Questions on a nanobody against a HisA-type isomerase from Cenarchaeum symbiosum

The target is 1-(5-phosphoribosyl)-5-[(5-phosphoribosylamino)methylideneamino]imidazole-4-carboxamide isomerase, from Cenarchaeum symbiosum.

Target sequence: MKVIPAIDLMDGQVVRLRRGKAKDKTVYSDDPVKVALTWEKDGADMLHIVDLDATLGRGNNIDMIRNITDAVSIPVEAAGGLRSIDLVAGALEGADRVVLGTLAFRDRDALREILESYGSKKIVISVDHVKGKIMVDGWRENTGINLVDAMQGFVGAGFTEFLLTDVDRDGMMQGPETDTLGKVCRMSDSHVIASGGITVPGDVKSVRDAGAWGVILGKALYEGKVSVKGAISC

Starting nanobody, the first reference: QVQLVESGGGLVQAEGSLRLSCLVSGDDFRHSTLGWYRQAPGKQREFVARILNPRLPRYADSVRGRFTISKDNSKKTLYLQMGSLQPEDTAVYYCRLTNYVTYWGQGTQVTVSS

Structures and binding effects alike come from computation; nothing here was measured.

1. Would R96P, in CDR3, be considered an affinity-maturing change? No, it is predicted to erode affinity, and by a large margin. In the reference, the R96 side chain hydrogen-bonds to the backbone of the target's S73 and packs against that residue. P96 makes no steady contact with the target, and the binder's R50 also loses a hydrogen bond to the backbone of G94. Proline's short, uncharged side chain probably cannot replace what arginine offers here. The reference stays as it is.

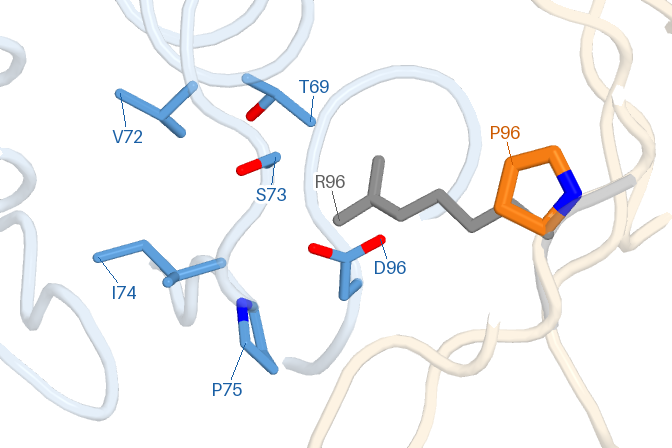
R96P in close-up, with the old side chain gray, the new one orange and the target's residues, including S73, P75 and D96, in blue. In every panel, a dashed line is a polar contact in that particular model; some don't hold up in repeat predictions, and the text doesn't count them.

2. Assuming a variant with both T98S and T102L, in CDR3, were built, would it beat the reference at binding the target? Probably not; it is predicted to fall short. S98 gains a hydrogen bond to the target's D96 but no longer packs on P75, while L102 now packs on S73, I74 and P75. Nearby, the binder's R96 leaves S73 and forms a salt bridge with D96. On paper this looks like a fair trade, so the contacts don't clearly explain the loss, and the pair can't be separated. The reference is unchanged.

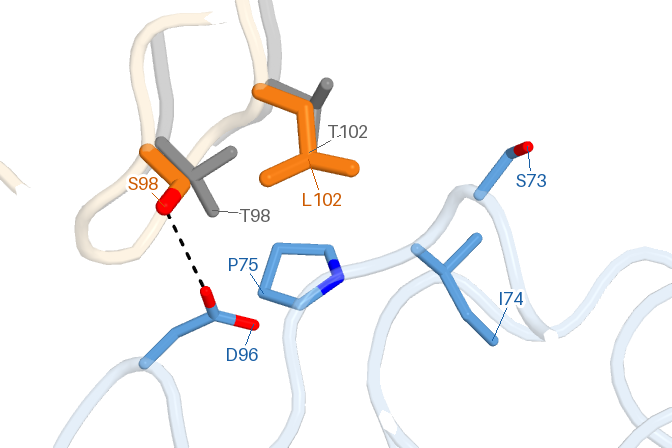
T98S and T102L beside the target's S73, I74, P75 and D96.

3. Describe the change in predicted affinity resulting from T33G, in CDR1, together with V101I, in CDR3. Predicted affinity holds steady. T33 gives up its hydrogen bond to the target's K122, since glycine has no side chain to make one, and the binder's L52 stops packing on K122. I101 touches the target only lightly, as V101 did. Elsewhere R96 exchanges S73 for a salt bridge with D96, and Y100 gains a hydrogen bond to E161. Gains and losses may cancel. The reference remains.

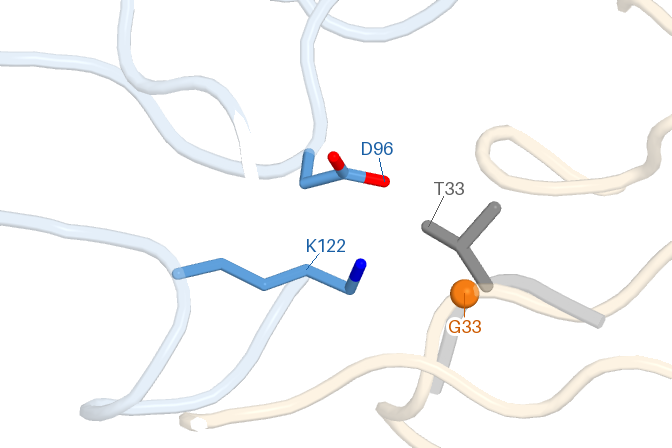
T33G, with the target's D96 and K122.

4. Is a variant carrying R50T, in CDR2, and Y100F, in CDR3, worth synthesizing if the goal is a stronger predicted affinity? No, it is predicted to bind much worse. R50 starts with hydrogen bonds to the backbone of the target's G94 and A95 and a salt bridge with D96; Y100 packs on R97, K121, E161, H191 and W213. The model can't place either new side chain reliably, so its contacts can't be read. Threonine does lack the charge needed to pair with D96, which may matter most, but the two substitutions were made together. The reference stands.

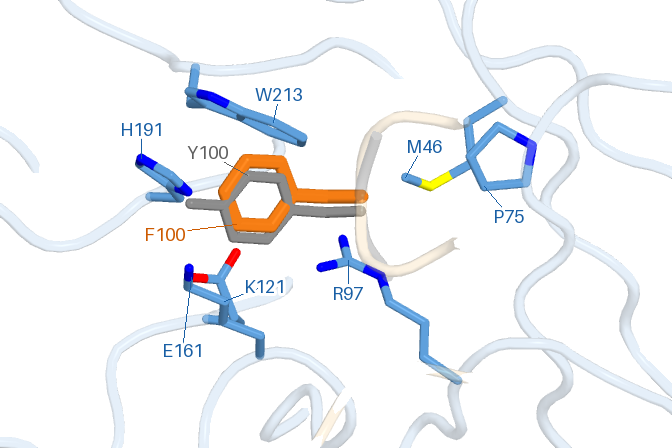
Y100F, with target residues including K121, E161, H191 and W213.

5. Would N99W, in CDR3, be considered an affinity-maturing change? No, it is predicted to erode affinity. N99 packs on the target's K121, and W99 reaches both K121 and K122. Yet the larger surface doesn't pay off, and the binder's R96 loses its packing on S73. Tryptophan's bulk may disturb its neighbors, though the contacts only hint at this. The reference carries on unchanged.

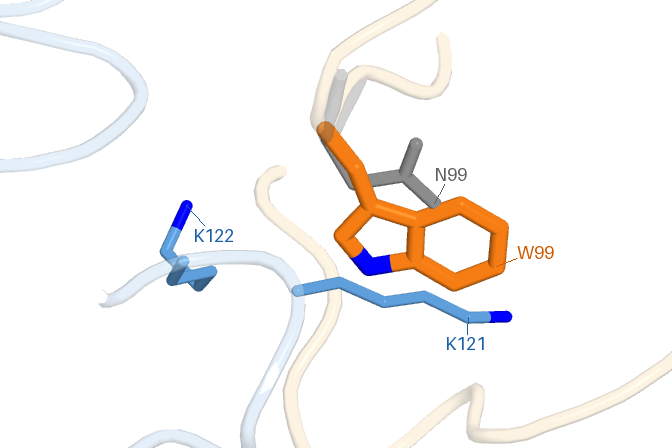
N99W next to the target's K121 and K122.

6. Assuming a variant with D27N, in CDR1, and R50Y, in CDR2, were built, would it be expected to outperform the reference? Probably not; it is predicted to fall far short. D27 forms a salt bridge with the target's K121, and R50 forms one with D96 besides its hydrogen bonds to the backbone of G94 and A95. Neither replacement has a reliable modelled position. Both are neutral, so two charge pairs are likely forfeited at once, and the blame can't be divided. The reference is kept.

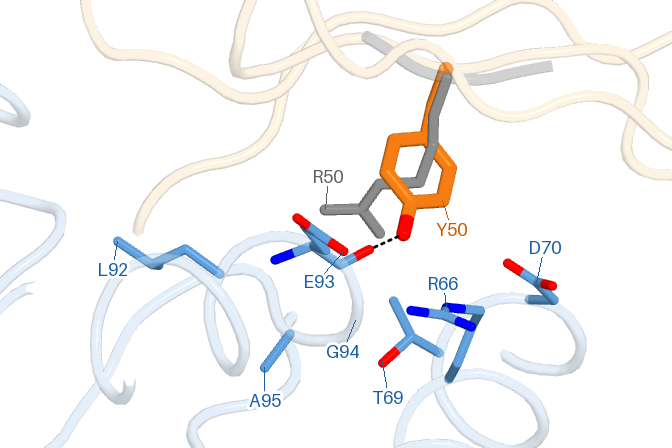
R50Y, with target residues including D70, E93, G94 and A95.

7. Describe the change in predicted affinity resulting from L52W, in CDR2. Predicted affinity falls sharply. W52 still packs on the target's L92, Y118 and K122, as L52 did, and even adds a hydrogen bond to the backbone of L92. The visible cost lies next door: R50 loses its hydrogen bonds to the backbone of G94 and A95 while gaining a salt bridge with D70, and Y100 no longer packs on E161. A plausible reading is that the bulkier side chain displaces R50. The reference doesn't change.

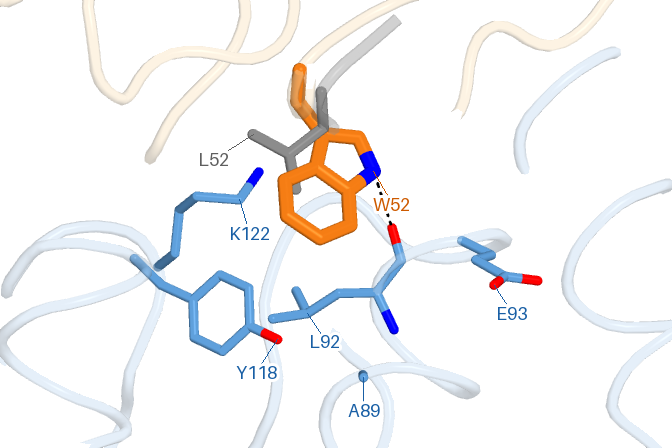
L52W among the target's A89, L92, E93, Y118 and K122.

8. Is the Y100I variant, changed in CDR3, worth synthesizing in the hope of a predicted gain in affinity? Probably not; predicted binding looks unchanged. Y100 spreads across the target's R97, K121, E161, H191 and W213, whereas I100 packs only on K121 and W213. Since so much contact goes at so little cost, a greasy side chain against those two residues may do most of the work. The reference is still the starting design.

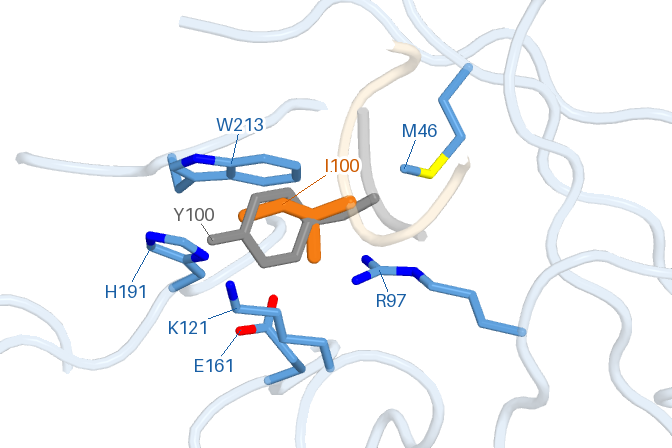
Y100I, with target residues including K121, E161, H191 and W213.

9. Would Y100L, at the same position, be considered an affinity-maturing change? Yes, it is predicted to mature affinity. L100 packs on the target's K121 and W213, just as I100 does, so its own contacts don't explain why leucine does better. The surroundings differ from the reference, however: Y37 now hydrogen-bonds to the backbone of D70, R50 to the backbone of E93, and T102 packs on S73, while R96 drops its hydrogen bond to the backbone of S73. Leucine's shape may let the neighbors settle better. This variant becomes the reference.

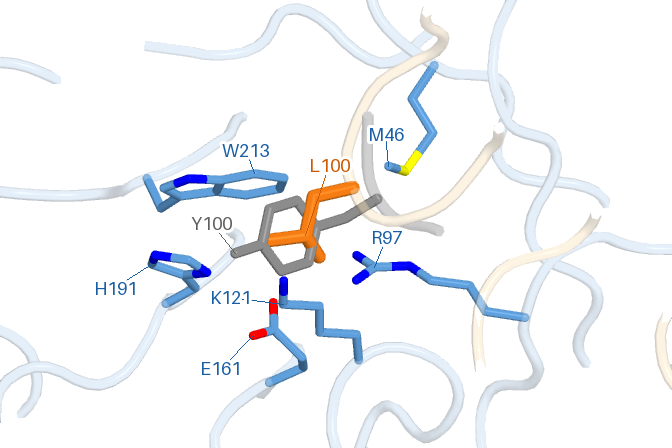
Y100L, with target residues including K121, E161, H191 and W213.

10. Assuming a variant adding V101E and T102S, both in CDR3, were built, would it beat the new reference? Most likely, yes, by prediction. V101 only grazes the target's K2 and P75; E101 forms a salt bridge with K2. S102 keeps the hydrogen bond to the backbone of S73 that T102 made, but not the packing. Placing a negative charge by a lysine is the likelier source of the gain, though the pair was never split. Both substitutions enter the reference.

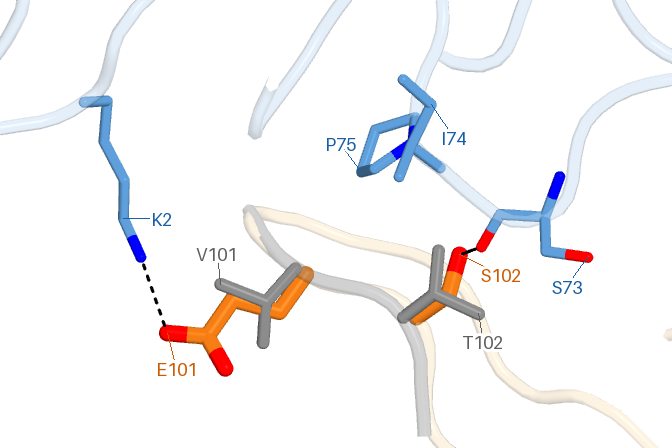
V101E and T102S beside the target's K2, S73, I74 and P75.

11. Describe the change in predicted affinity resulting from H31F, in CDR1, with L100Y, which restores the original CDR3 tyrosine. Predicted affinity holds steady. F31 swaps H31's hydrogen bonds to the backbone of the target's S117 and Y118 for wider packing on S117, Y118 and G119. Y100 keeps L100's contacts with K121, E161 and W213 and adds H191. Aromatic packing may offset the lost hydrogen bonds, but opposing effects could also be hidden in the pair. The reference keeps H31 and L100.

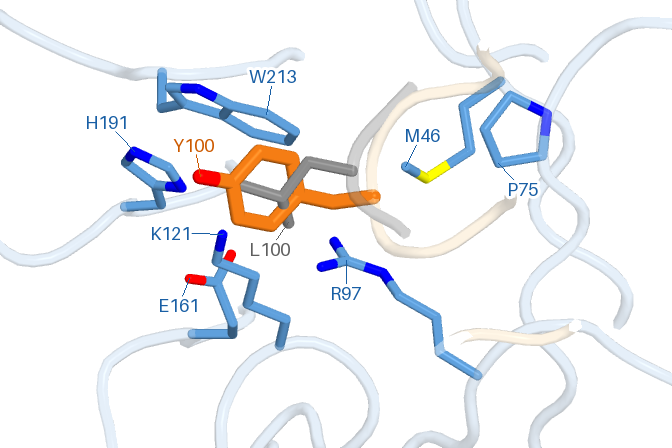
L100Y, with target residues including K121, E161, H191 and W213.

12. Is a variant with H31V and S32D, both in CDR1, worth synthesizing if a higher predicted affinity is the aim? Probably not; predicted binding looks unchanged. V31 packs on the target's Y118 alone, without H31's hydrogen bonds to the backbone of S117 and Y118 or its contact with G119. D32 stays at the margin of K122, as S32 did, and the opposite charges form no salt bridge in the model. L52 also stops packing on K122. Position 31 seems to matter only modestly. The reference stays put.

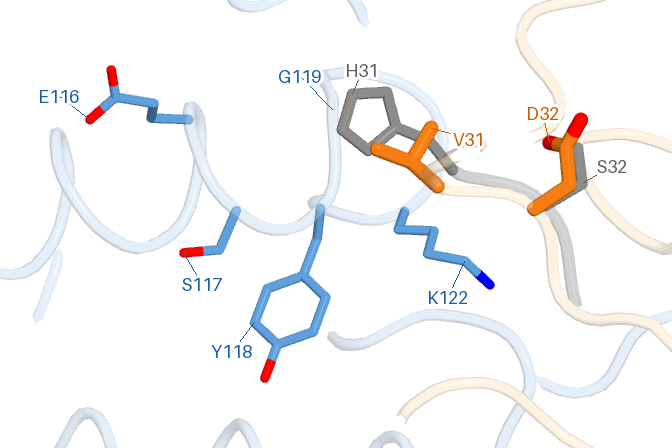
H31V and S32D near the target's E116, S117, Y118, G119 and K122.

13. Would L56V with P57I, both in CDR2, be considered an affinity-maturing change? Yes, the pair is predicted to mature affinity. L56 packs on the target's E93 alone, while V56 packs on L92, E93 and Y118. I57 comes only marginally near E93. R50 gains packing on E93, and the backbone of T98 gains a hydrogen bond to K122, against the loss of a few contacts from Y37 and R50. The smaller aliphatic side chain appears to fit this patch well, though P57I may contribute. Both substitutions join the reference.

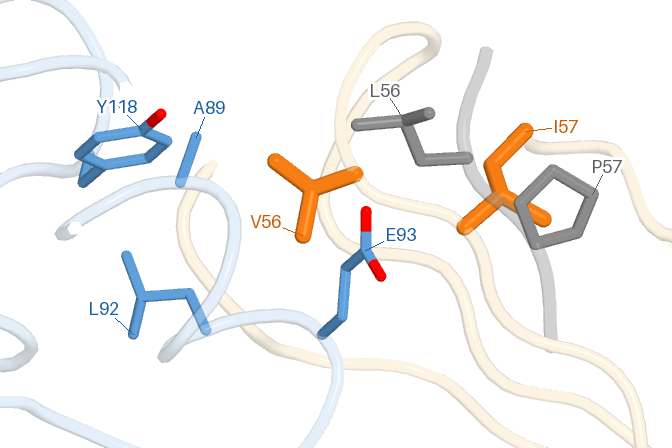
L56V and P57I by the target's A89, L92, E93 and Y118.

14. Assuming a variant with T33W, in CDR1, and R50A, in CDR2, were built, would it outdo the reference? Probably not; it is predicted to fall far short. W33 packs on the target's L92, D96 and K122 and hydrogen-bonds to the backbone of D96. A50, however, touches nothing steadily, abandoning the salt bridge with D96 and the hydrogen bonds to the backbone of E93, G94 and A95. The new tryptophan contacts evidently don't compensate for what alanine cannot do. The reference holds.

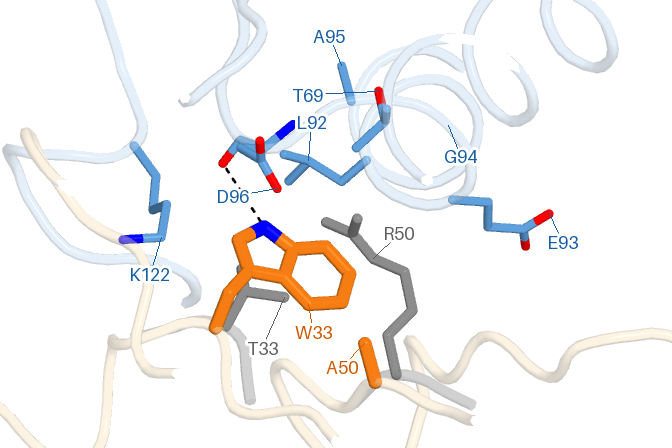
T33W and R50A, with target residues including L92, E93, D96 and K122.

15. Describe the change in predicted affinity resulting from L100G, in CDR3. Predicted affinity falls steeply. L100 packs on the target's K121 and W213; G100 merely skims M46, P75 and R97. Other contacts go too: V56 with Y118, and R96 with S73 and the backbone of V72. With no side chain, glycine likely leaves the spot unfilled, and it may also loosen the loop. The reference retains L100.

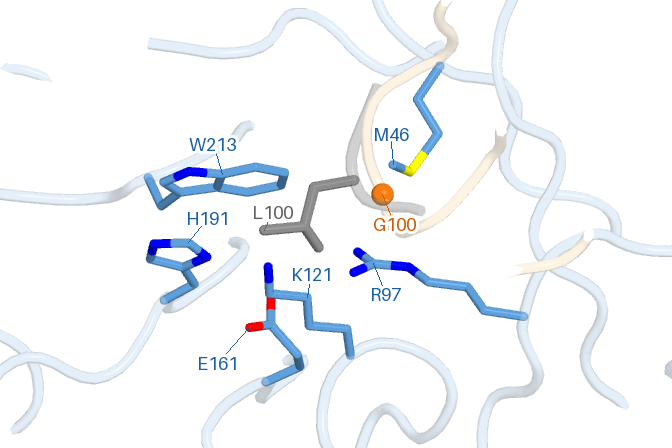
L100G, with target residues including R97, K121, E161 and W213.

16. Is the R58K variant, changed in CDR2, worth synthesizing to improve on the predicted affinity so far? No, it is predicted to bind much worse. R58 forms a salt bridge with the target's D70, hydrogen-bonds to the backbone of E93 and packs on E93. K58 keeps the positive charge and the uneasy closeness to the like-charged R66, but none of those three contacts. R50 turns to D70, losing its hydrogen bonds to the backbone of G94 and A95. Charge alone seems insufficient; arginine's larger, multiply hydrogen-bonding head group probably matters. The reference is unaltered.

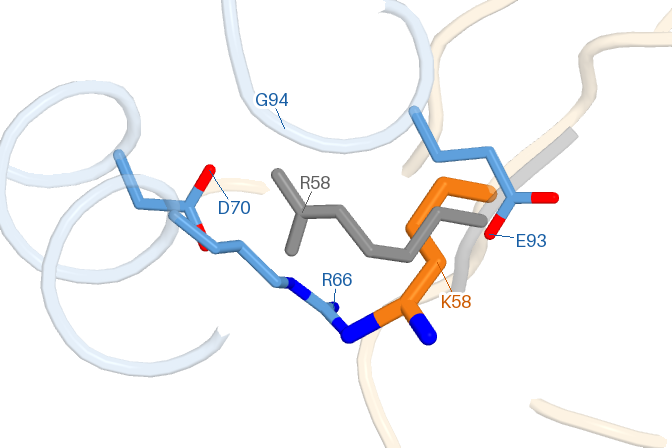
R58K with the target's R66, D70, E93 and G94.

17. Would N53D, in CDR2, be considered an affinity-maturing change? No, predicted affinity stays flat. Both N53 and D53 only brush the target's S117 and Y118. Neither of those residues carries a positive charge, so the added negative charge probably finds no partner. The reference is left as it was.

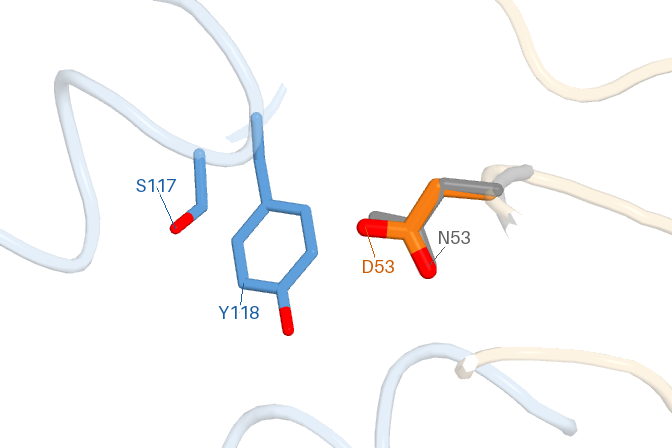
N53D near the target's S117 and Y118.

The overall best is therefore the variant from the thirteenth question, which carries L56V, P57I, Y100L, V101E and T102S. It is predicted to bind far better than the starting design.

Final sequence: QVQLVESGGGLVQAEGSLRLSCLVSGDDFRHSTLGWYRQAPGKQREFVARILNPRVIRYADSVRGRFTISKDNSKKTLYLQMGSLQPEDTAVYYCRLTNLESYWGQGTQVTVSS

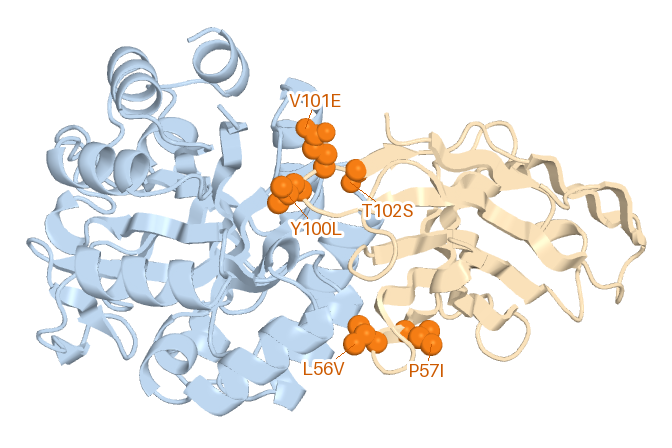
The whole final complex, with the target pale blue, the binder pale orange and the side chains that differ from the start shown as orange spheres.

What does this target want from a binder? The predictions favor arginines at 50 and 58, facing the target's acidic D70, E93 and D96 and nearby backbone. Every variant without R50 fell far, though always alongside a second substitution; R58K suggests that lysine is no stand-in. R96 should also stay, at least in preference to proline. Position 100 wants a side chain that fills space against K121 and W213: leucine looks best, though tyrosine drew even when restored alongside H31F; isoleucine only matched the original tyrosine, and glycine fails. At 52, leucine suits the patch of L92 and Y118 better than tryptophan, and valine at 56 seems to suit it too, with P57I perhaps helping. An acidic residue at 101 can pair with K2, a gain seen only together with T102S. Positions 31 and 53 look tolerant. Above all, the predictions warn against bulk for its own sake: tryptophan at 52 or 99 kept or widened its own contacts, yet predicted binding fell.